The target is a bacterial protein containing DUF2203, a domain of unknown function, and the sequence used here may represent only one domain of the full protein.

Target sequence: MPPRFFTLEEANSLLPTIEALVRCLVATRQELREHQQVLGEFRARASRDGGVLPGSGIAQAKTESARLLAEIHEGVREIESRGCVVKDLDQGLVDFLARRGRGQVYLCWRLGEPEIRYWHGLEEGFAGRKPLEDDPAE

The site is a helical surface. It combines a largely nonpolar patch, formed by target Pro16, Thr17, Ala20, Leu21, Cys24 and Ala27, with acidic Glu31, Glu34, Glu71, Glu74 and Glu78 and basic Arg23 and Arg82. The design is a 71-residue minibinder that meets this surface with its helices 1 and 3.

Starting binder: NAIPRLIKLFKKLAEAKDEEDILKSIDEIEKVLKKVKKSGDSGGESDSSFFRIIYRFVRRRKRRLERRRRQ

Predicted structure:
Amino acid sequence: MPPRFFTLEEANSLLPTIEALVRCLVATRQELREHQQVLGEFRARASRDGGVLPGSGIAQAKTESARLLAEIHEGVREIESRGCVVKDLDQGLVDFLARRGRGQVYLCWRLGEPEIRYWHGLEEGFAGRKPLEDDPAE
Amino acid sequence: NAIPRLIKLFKKLAEAKDEEDILKSIDEIEKVLKKVKKSGDSGGESDSSFFRIIYRFVRRRKRRLERRRRQ
Repeated sequence: MPPRFFTLEEANSLLPTIEALVRCLVATRQELREHQQVLGEFRARASRDGGVLPGSGIAQAKTESARLLAEIHEGVREIESRGCVVKDLDQGLVDFLARRGRGQVYLCWRLGEPEIRYWHGLEEGFAGRKPLEDDPAE
Repeated sequence: NAIPRLIKLFKKLAEAKDEEDILKSIDEIEKVLKKVKKSGDSGGESDSSFFRIIYRFVRRRKRRLERRRRQ
């Protein structure tokens, strides 16, 4: 499928919707980690002490983990259906493909930033992002 | 129009600092979502997914907070 190109204005106008979704997904991913930590503790205790923990607790944690993972996948698809790219849910990073001169860049946004103010080359990622300096991307 | 209102309410939820304010914000969001469901107007397919994701999230967070208060 052809990629969508954003102007700075288009990306910023979508940003409130993207931010709401990213906040949900970041929290959901943290909740998933909590269930995975519980499962790890059960495995460690069963292996070390020979003790048996209630099977319903393990089954519930597995079921909730699967549900949360499916919801995370759904949320990422919802964000990306608008043409942007989820780069890192742990940091809340979303990129918007844009034109700059004859080339292509990503307009780069992180959860908590009030608007898009940075860009980076396609191979550079968040660590290489640079200020827009009020130059609109096409 | 439900989407801009939900976005404002969700920002308010994200800024809430104690459990009472969090539950109050969730209740406001739920009221808007119930209105959207009763009208049957979700504003399109992608908007329908947006509402579903927000609804599941706030309902789950509410249940977690209520469990903590009982323990």

All structures and effects on binding are computed estimates that have not been tested experimentally. Each variant is made from the running best, initially the starting binder, and compared with it.

## Variant 1: positions 14 and 50

Should the binder carry p.Ala14Pro + p.Phe50Leu, its predicted affinity will fall. In helix 1, Pro14 only grazes target Arg23, against which alanine rested. In helix 3, Leu50 keeps target Thr17 and Leu21 but loses Ala20. Proline may strain the helix and leucine may underfill the patch, but their effects cannot be separated here.

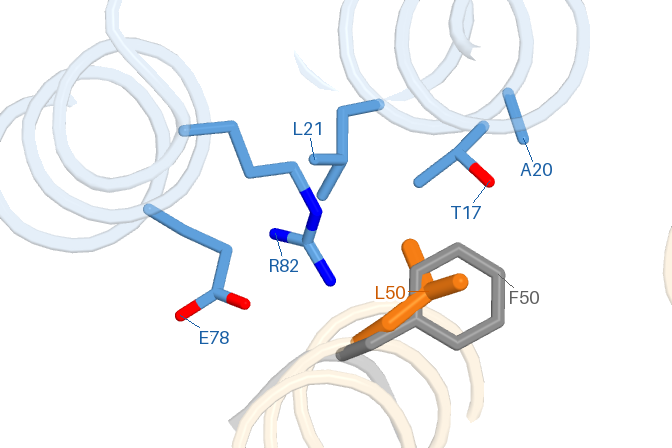
The p.Phe50Leu substitution beside target Thr17, Ala20 and Leu21, with the old side chain gray, the new one orange and target residues blue. The close-ups each come from a single predicted structure, whose polar contacts are dashed; the text goes by what most predictions agree on, which may be fewer bonds.

## Variant 2: positions 46 and 49

Introduce p.Ser46Arg + p.Ser49Lys and what you get is a predicted decline in binding. Both helix 3 serines made only marginal contact. Lys49 now lies against target Glu78, while Arg46 hydrogen-bonds to target Ser81 and Arg82. However, Arg46 also brings positive charge close to Arg82, and repulsion may outweigh the added contacts.

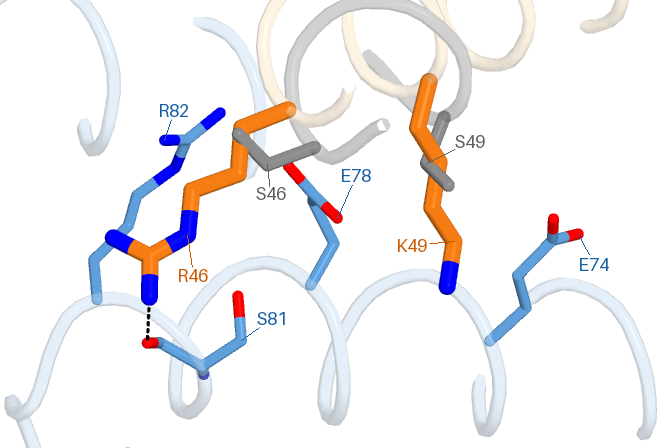
The p.Ser46Arg + p.Ser49Lys substitutions with target Glu78, Ser81 and Arg82.

## Variant 3: position 10

The p.Phe10Ile variant is expected to gain affinity, and it becomes the running best. Ile10 in helix 1 meets the same target residues as phenylalanine: Ala20, Arg23 and Cys24. The smaller, branched side chain may fit more comfortably, although the contacts alone do not explain the gain.

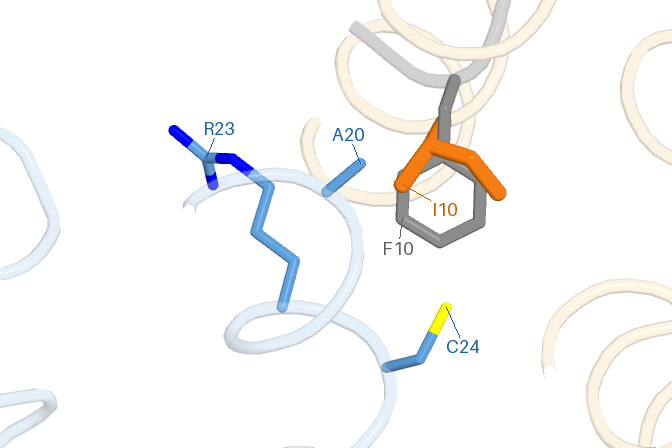
The p.Phe10Ile substitution with target Ala20, Arg23 and Cys24.

## Variant 4: position 60

Should the binder carry p.Arg60Ala, its modeled affinity will drop. From helix 3, Arg60 hydrogen-bonds to target Thr28, forms salt bridges with Glu31 and Glu71, and leans on Leu68. Alanine gives all this up, and binder Arg64 loses its hold on Glu31 too. This single substitution suggests that arginine's reach and charge anchor this end of the interface.

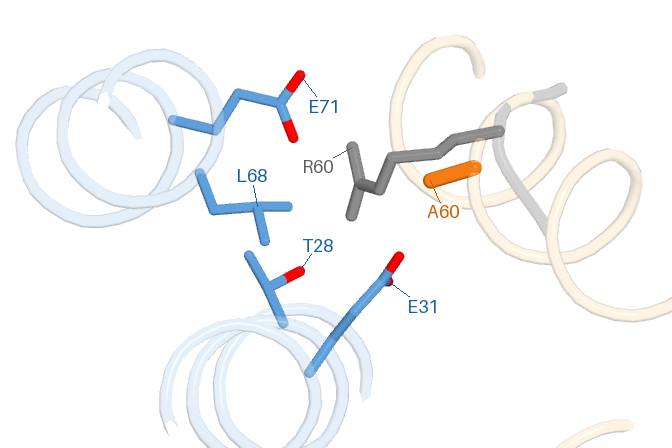
The p.Arg60Ala substitution with target Thr28, Glu31, Leu68 and Glu71.

## Variant 5: positions 11 and 14

Introduce p.Lys11Pro + p.Ala14Gly and computed binding weakens. Pro11 sits more closely against target Arg23 than lysine did, but Gly14 loses that contact and binder Ile10 slips off target Cys24. Proline and glycine both tend to destabilize helices, so a disturbed helix 1 is a plausible cause.

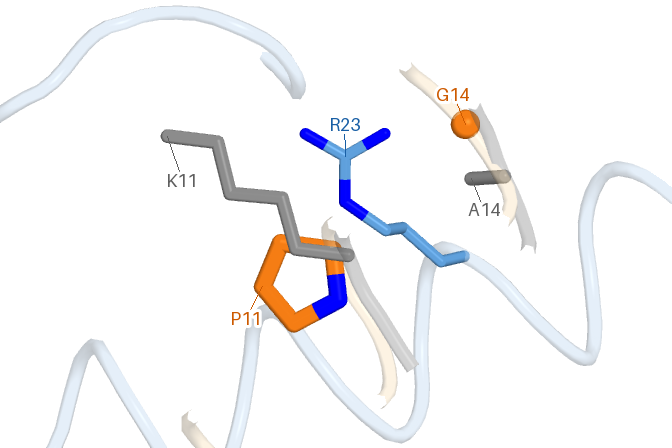
The p.Lys11Pro + p.Ala14Gly substitutions beside target Arg23.

## Variant 6: positions 50 and 53

The p.Phe50Leu + p.Ile53Val variant is predicted to lose a great deal of affinity. Leu50 retains target Leu21 but gives up Thr17 and Ala20. Val53, a helical turn away, keeps target Leu21 and Glu74 while trading Glu78 for Gly75. Binder Ile10 also parts from target Arg23. Shrinking both neighbors probably leaves the center of the interface poorly filled.

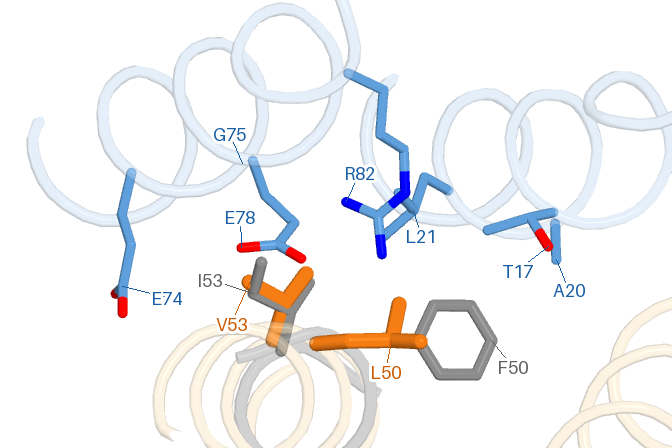
The p.Phe50Leu + p.Ile53Val substitutions with target Thr17, Ala20, Leu21, Glu74, Gly75 and Glu78.

## Variant 7: position 53

Should the binder carry p.Ile53Asn, its predicted affinity will hold about steady, so Ile53 stays. Asparagine gives up contact with target Leu21 and Glu74 but hydrogen-bonds to Glu78, as binder Ser49 now does too. Target Glu74 loses its salt bridge to binder Arg52 and gains one to Arg60. Position 53 borders both nonpolar and acidic surface, where polar bonds apparently can offset lost packing.

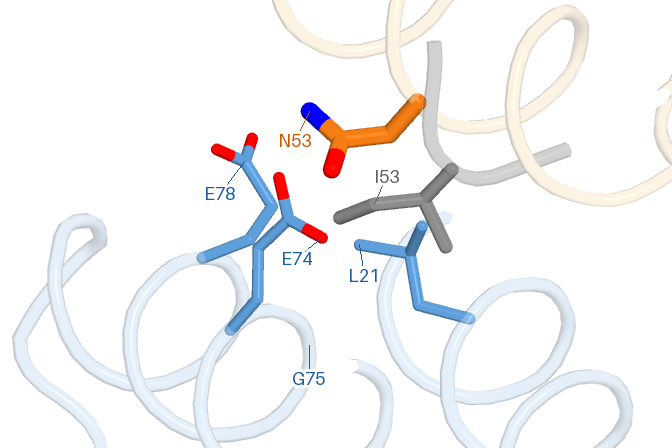
The p.Ile53Asn substitution with target Leu21, Glu74 and Glu78.

## Variant 8: position 3

Introduce p.Ile3Glu and you get no appreciable shift in predicted binding, and the substitution is not kept. Isoleucine at the start of helix 1 only brushed target Thr17, whereas glutamate hydrogen-bonds to it. At the rim of an interface, such a bond may be worth little more than the bonds to water it replaces.

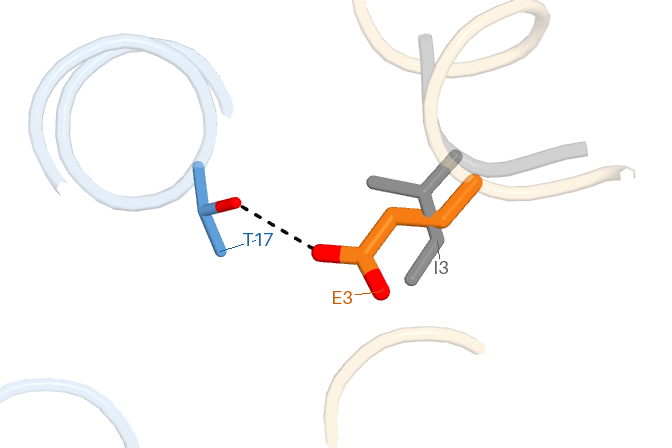
The p.Ile3Glu substitution beside target Thr17.

## Variant 9: positions 50 and 53

The p.Phe50Asn + p.Ile53Ala variant is expected to lose affinity. Asn50 hydrogen-bonds to target Thr17 and Arg82, and Ala53 touches Glu78, but neither covers Leu21 any longer. The binder shifts its position, and its Arg52 loses the salt bridge to target Glu74. The new hydrogen bonds seem a poor exchange for nonpolar bulk.

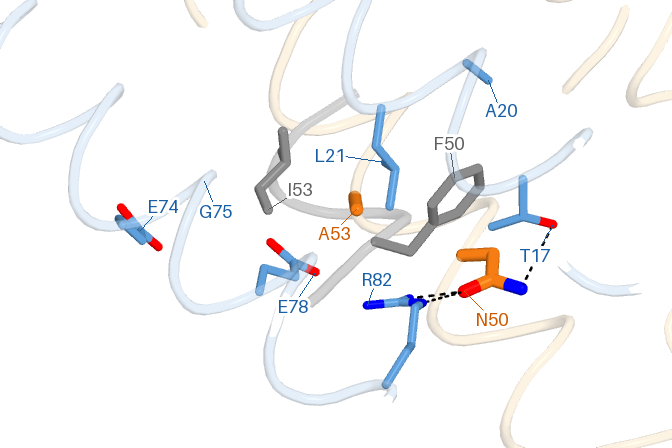
The p.Phe50Asn + p.Ile53Ala substitutions with target Thr17, Leu21, Glu78 and Arg82.

## Variant 10: positions 49 and 56

Should the binder carry p.Ser49Arg + p.Arg56Lys, its computed affinity will rise, and both substitutions join the running best. Where serine hardly reached target Glu78, Arg49 lies along it and forms a salt bridge. Lys56, also in helix 3, preserves the bridge to target Glu74 but drops the contact with Glu71. The added charge pair is a likely explanation, though neither substitution is tested alone.

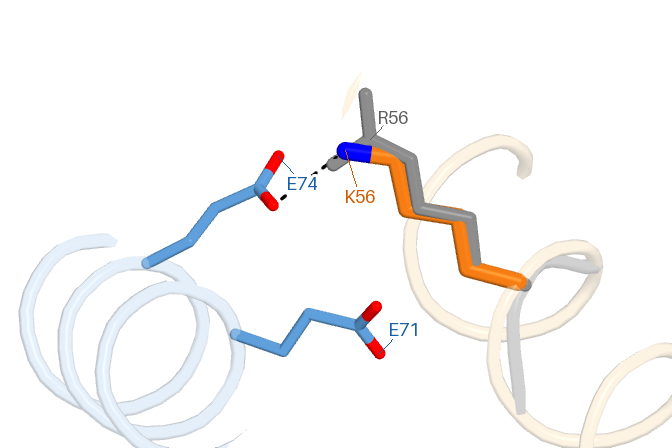
The p.Arg56Lys substitution with target Glu71 and Glu74.

## Variant 11: position 21

Introduce p.Asp21Ser and modeled binding stays essentially level. Binder position 21 lies in helix 2, and neither side chain makes lasting contact with the target, which probably explains why removing the charge matters so little. Asp21 stays.

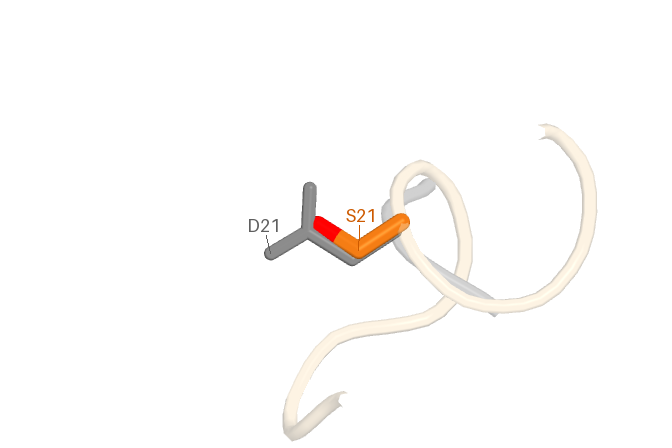
The p.Asp21Ser substitution, with no target residue close enough to be drawn.

## Variant 12: positions 52 and 63

The p.Arg52Gln + p.Arg63Glu variant is predicted to bind more weakly. Neutral Gln52 cannot maintain the salt bridge to target Glu74 and loses contact. Farther along helix 3, Glu63 only skims target Arg67, where the original arginine had no partner. The broken bridge may be responsible, as may the loss of positive charge near an acidic surface.

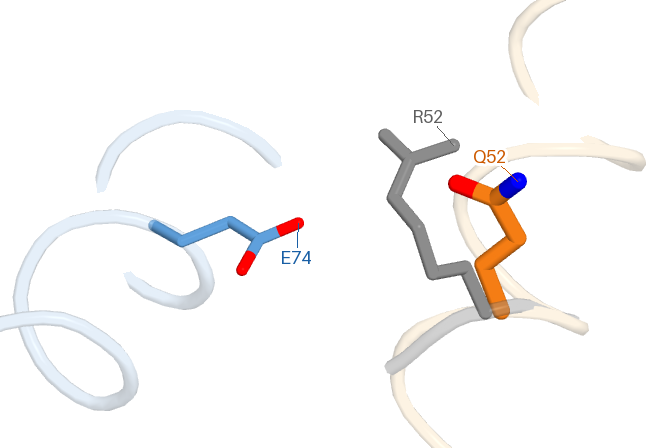
The p.Arg52Gln substitution beside target Glu74.

## Variant 13: position 11

Should the binder carry p.Lys11Arg, its expected affinity will remain much the same, so Lys11 is retained. Lysine only brushed target Arg23, while arginine forms a salt bridge with target Glu19. Exposure to water or the nearby positive charge of Arg23 may limit the value of that bridge.

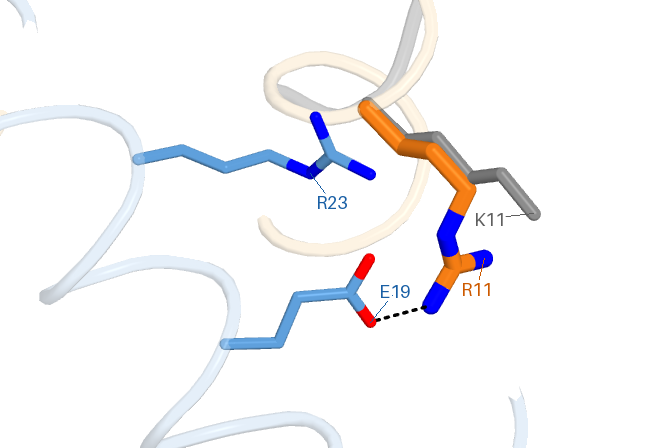
The p.Lys11Arg substitution with target Glu19 and Arg23.

## Variant 14: positions 49 and 56

Introduce p.Arg49Asn + p.Lys56Glu and what you get is a steep decline in predicted binding. Asn49 forfeits the salt bridge to target Glu78, and Glu56 forfeits the one to Glu74. Glu56 also places negative charge near target Glu71. Together these changes probably spoil the charge match between helix 3 and the target.

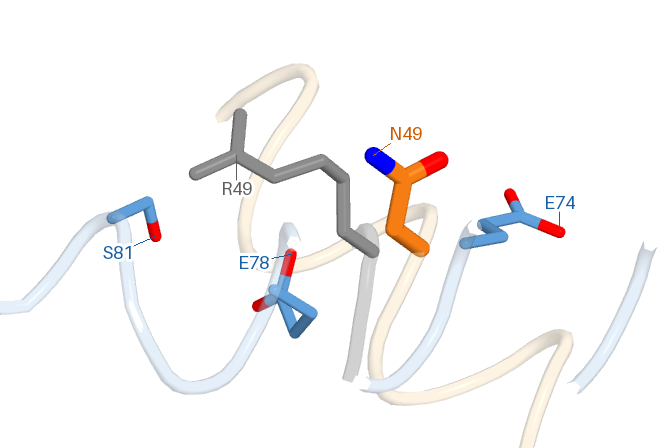
The p.Arg49Asn substitution with target Glu74, Glu78 and Ser81.

## Variant 15: positions 49 and 57

The p.Arg49Ala + p.Phe57Pro variant is expected to lose much of its affinity. No reliable binding arrangement emerges, so its contacts are unknown. Alanine cannot reproduce the salt bridge to target Glu78. Proline removes the ring that covered target Cys24 and Ala27, and may also kink helix 3.

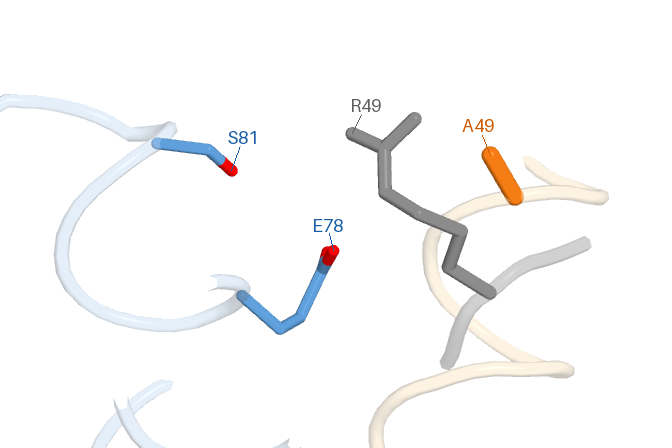
The p.Arg49Ala substitution, laid onto the earlier design's pose, with target Glu78 and Ser81.

## Variant 16: position 46

Should the binder carry p.Ser46Lys, its modeled affinity will hardly move, and Ser46 stays. Like serine, lysine makes only glancing contact with target Glu78 and Arg82. Positive charge is therefore tolerated here, perhaps because lysine avoids the close approach to Arg82 that arginine made in variant 2.

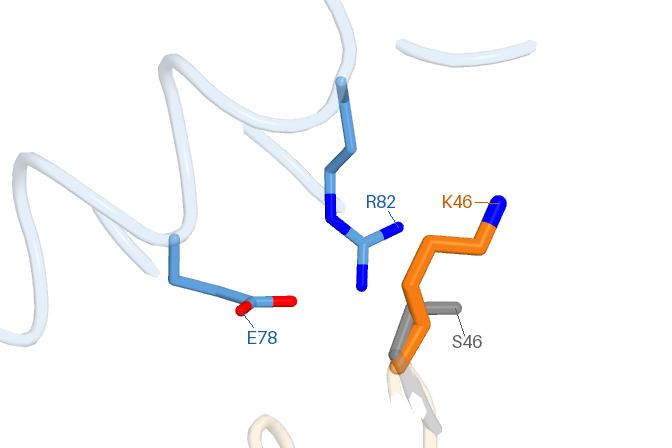
The p.Ser46Lys substitution with target Glu78 and Arg82.

## Variant 17: positions 7 and 65

Introduce p.Ile7Ala + p.Leu65Thr and predicted binding improves, making this the running best. In helix 1, Ala7 keeps target Pro16 but releases Thr17, and binder Ile3 settles against both, while Ala14 leaves target Arg23. Position 65 in helix 3 has no lasting target contact before or after, yet nearby binder Arg68 gains a salt bridge to target Glu34. A smaller residue 7 may let helix 1 seat better, but either substitution could contribute.

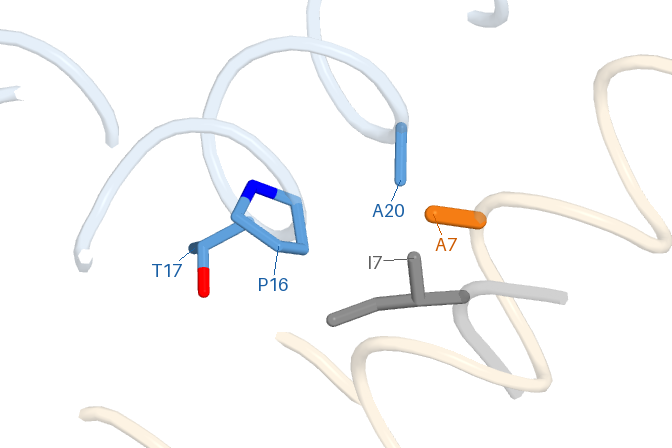
The p.Ile7Ala substitution with target Pro16, Thr17 and Ala20.

## Variant 18: positions 10 and 11

The p.Ile10Val + p.Lys11Arg variant is predicted to roughly keep the affinity of the running best, and is not adopted. Val10 holds target Ala20 and Arg23 but falls short of Cys24. Arg11 stays close to target Arg23 and adds a salt bridge to Glu19. Elsewhere, binder Ile54 reaches target Ala20 and binder Arg68 loses its bridge to Glu34. These gains and losses appear to balance.

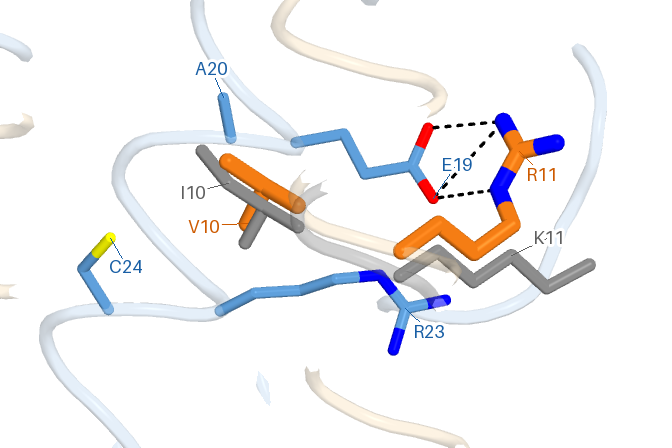
The p.Ile10Val + p.Lys11Arg substitutions with target Glu19, Ala20, Arg23 and Cys24.

## What the target wants from a binder

The best design overall is variant 17, carrying p.Ile7Ala + p.Phe10Ile + p.Ser49Arg + p.Arg56Lys + p.Leu65Thr. It is predicted to bind far better than the starting binder, and its interface is modeled with confidence.

Final binder: NAIPRLAKLIKKLAEAKDEEDILKSIDEIEKVLKKVKKSGDSGGESDSRFFRIIYKFVRRRKRRTERRRRQ

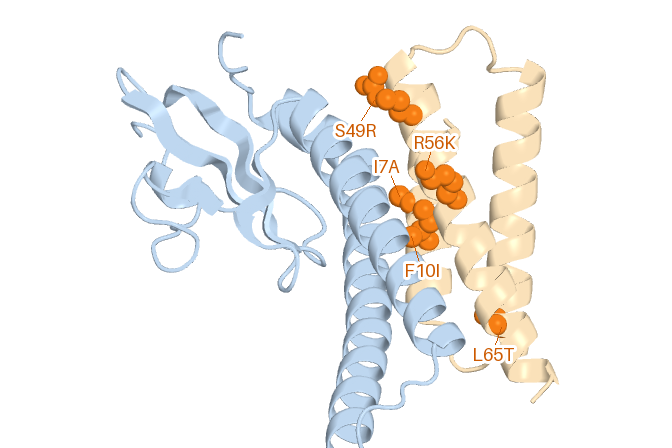
The whole final complex, with the target pale blue, the binder pale orange and the side chains that differ from the start as orange spheres.

Over the nonpolar patch, the predictions favor well-fitted hydrophobic side chains. Binder Phe50 covers target Thr17, Ala20 and Leu21, and binder Phe57 covers Cys24 and Ala27. Every variant replacing either ring fares worse, though always with a second substitution present. Binder position 10 prefers isoleucine to phenylalanine, and position 7 accommodates a small residue, with Ile3 alongside. Binder Ile53 spans the nonpolar and acidic regions, and asparagine serves about as well there.

Along the glutamates, the predictions favor long, positively charged side chains on helix 3. Binder Arg49 pairs with target Glu78, Arg52 and Lys56 with Glu74, Arg60 with Glu31 and Glu71, Arg64 with Glu31 and Glu34, and Arg68 with Glu34. The evidence is most direct for Arg60.

The predictions argue against neutralizing or reversing those charges, shrinking binder positions 50 and 53 together, and putting proline or glycine into the contacting stretches of helix. Crowding target Arg82 with another arginine also looks unfavorable, while extra polar bonds from binder positions 3 and 11 bring no clear predicted gain.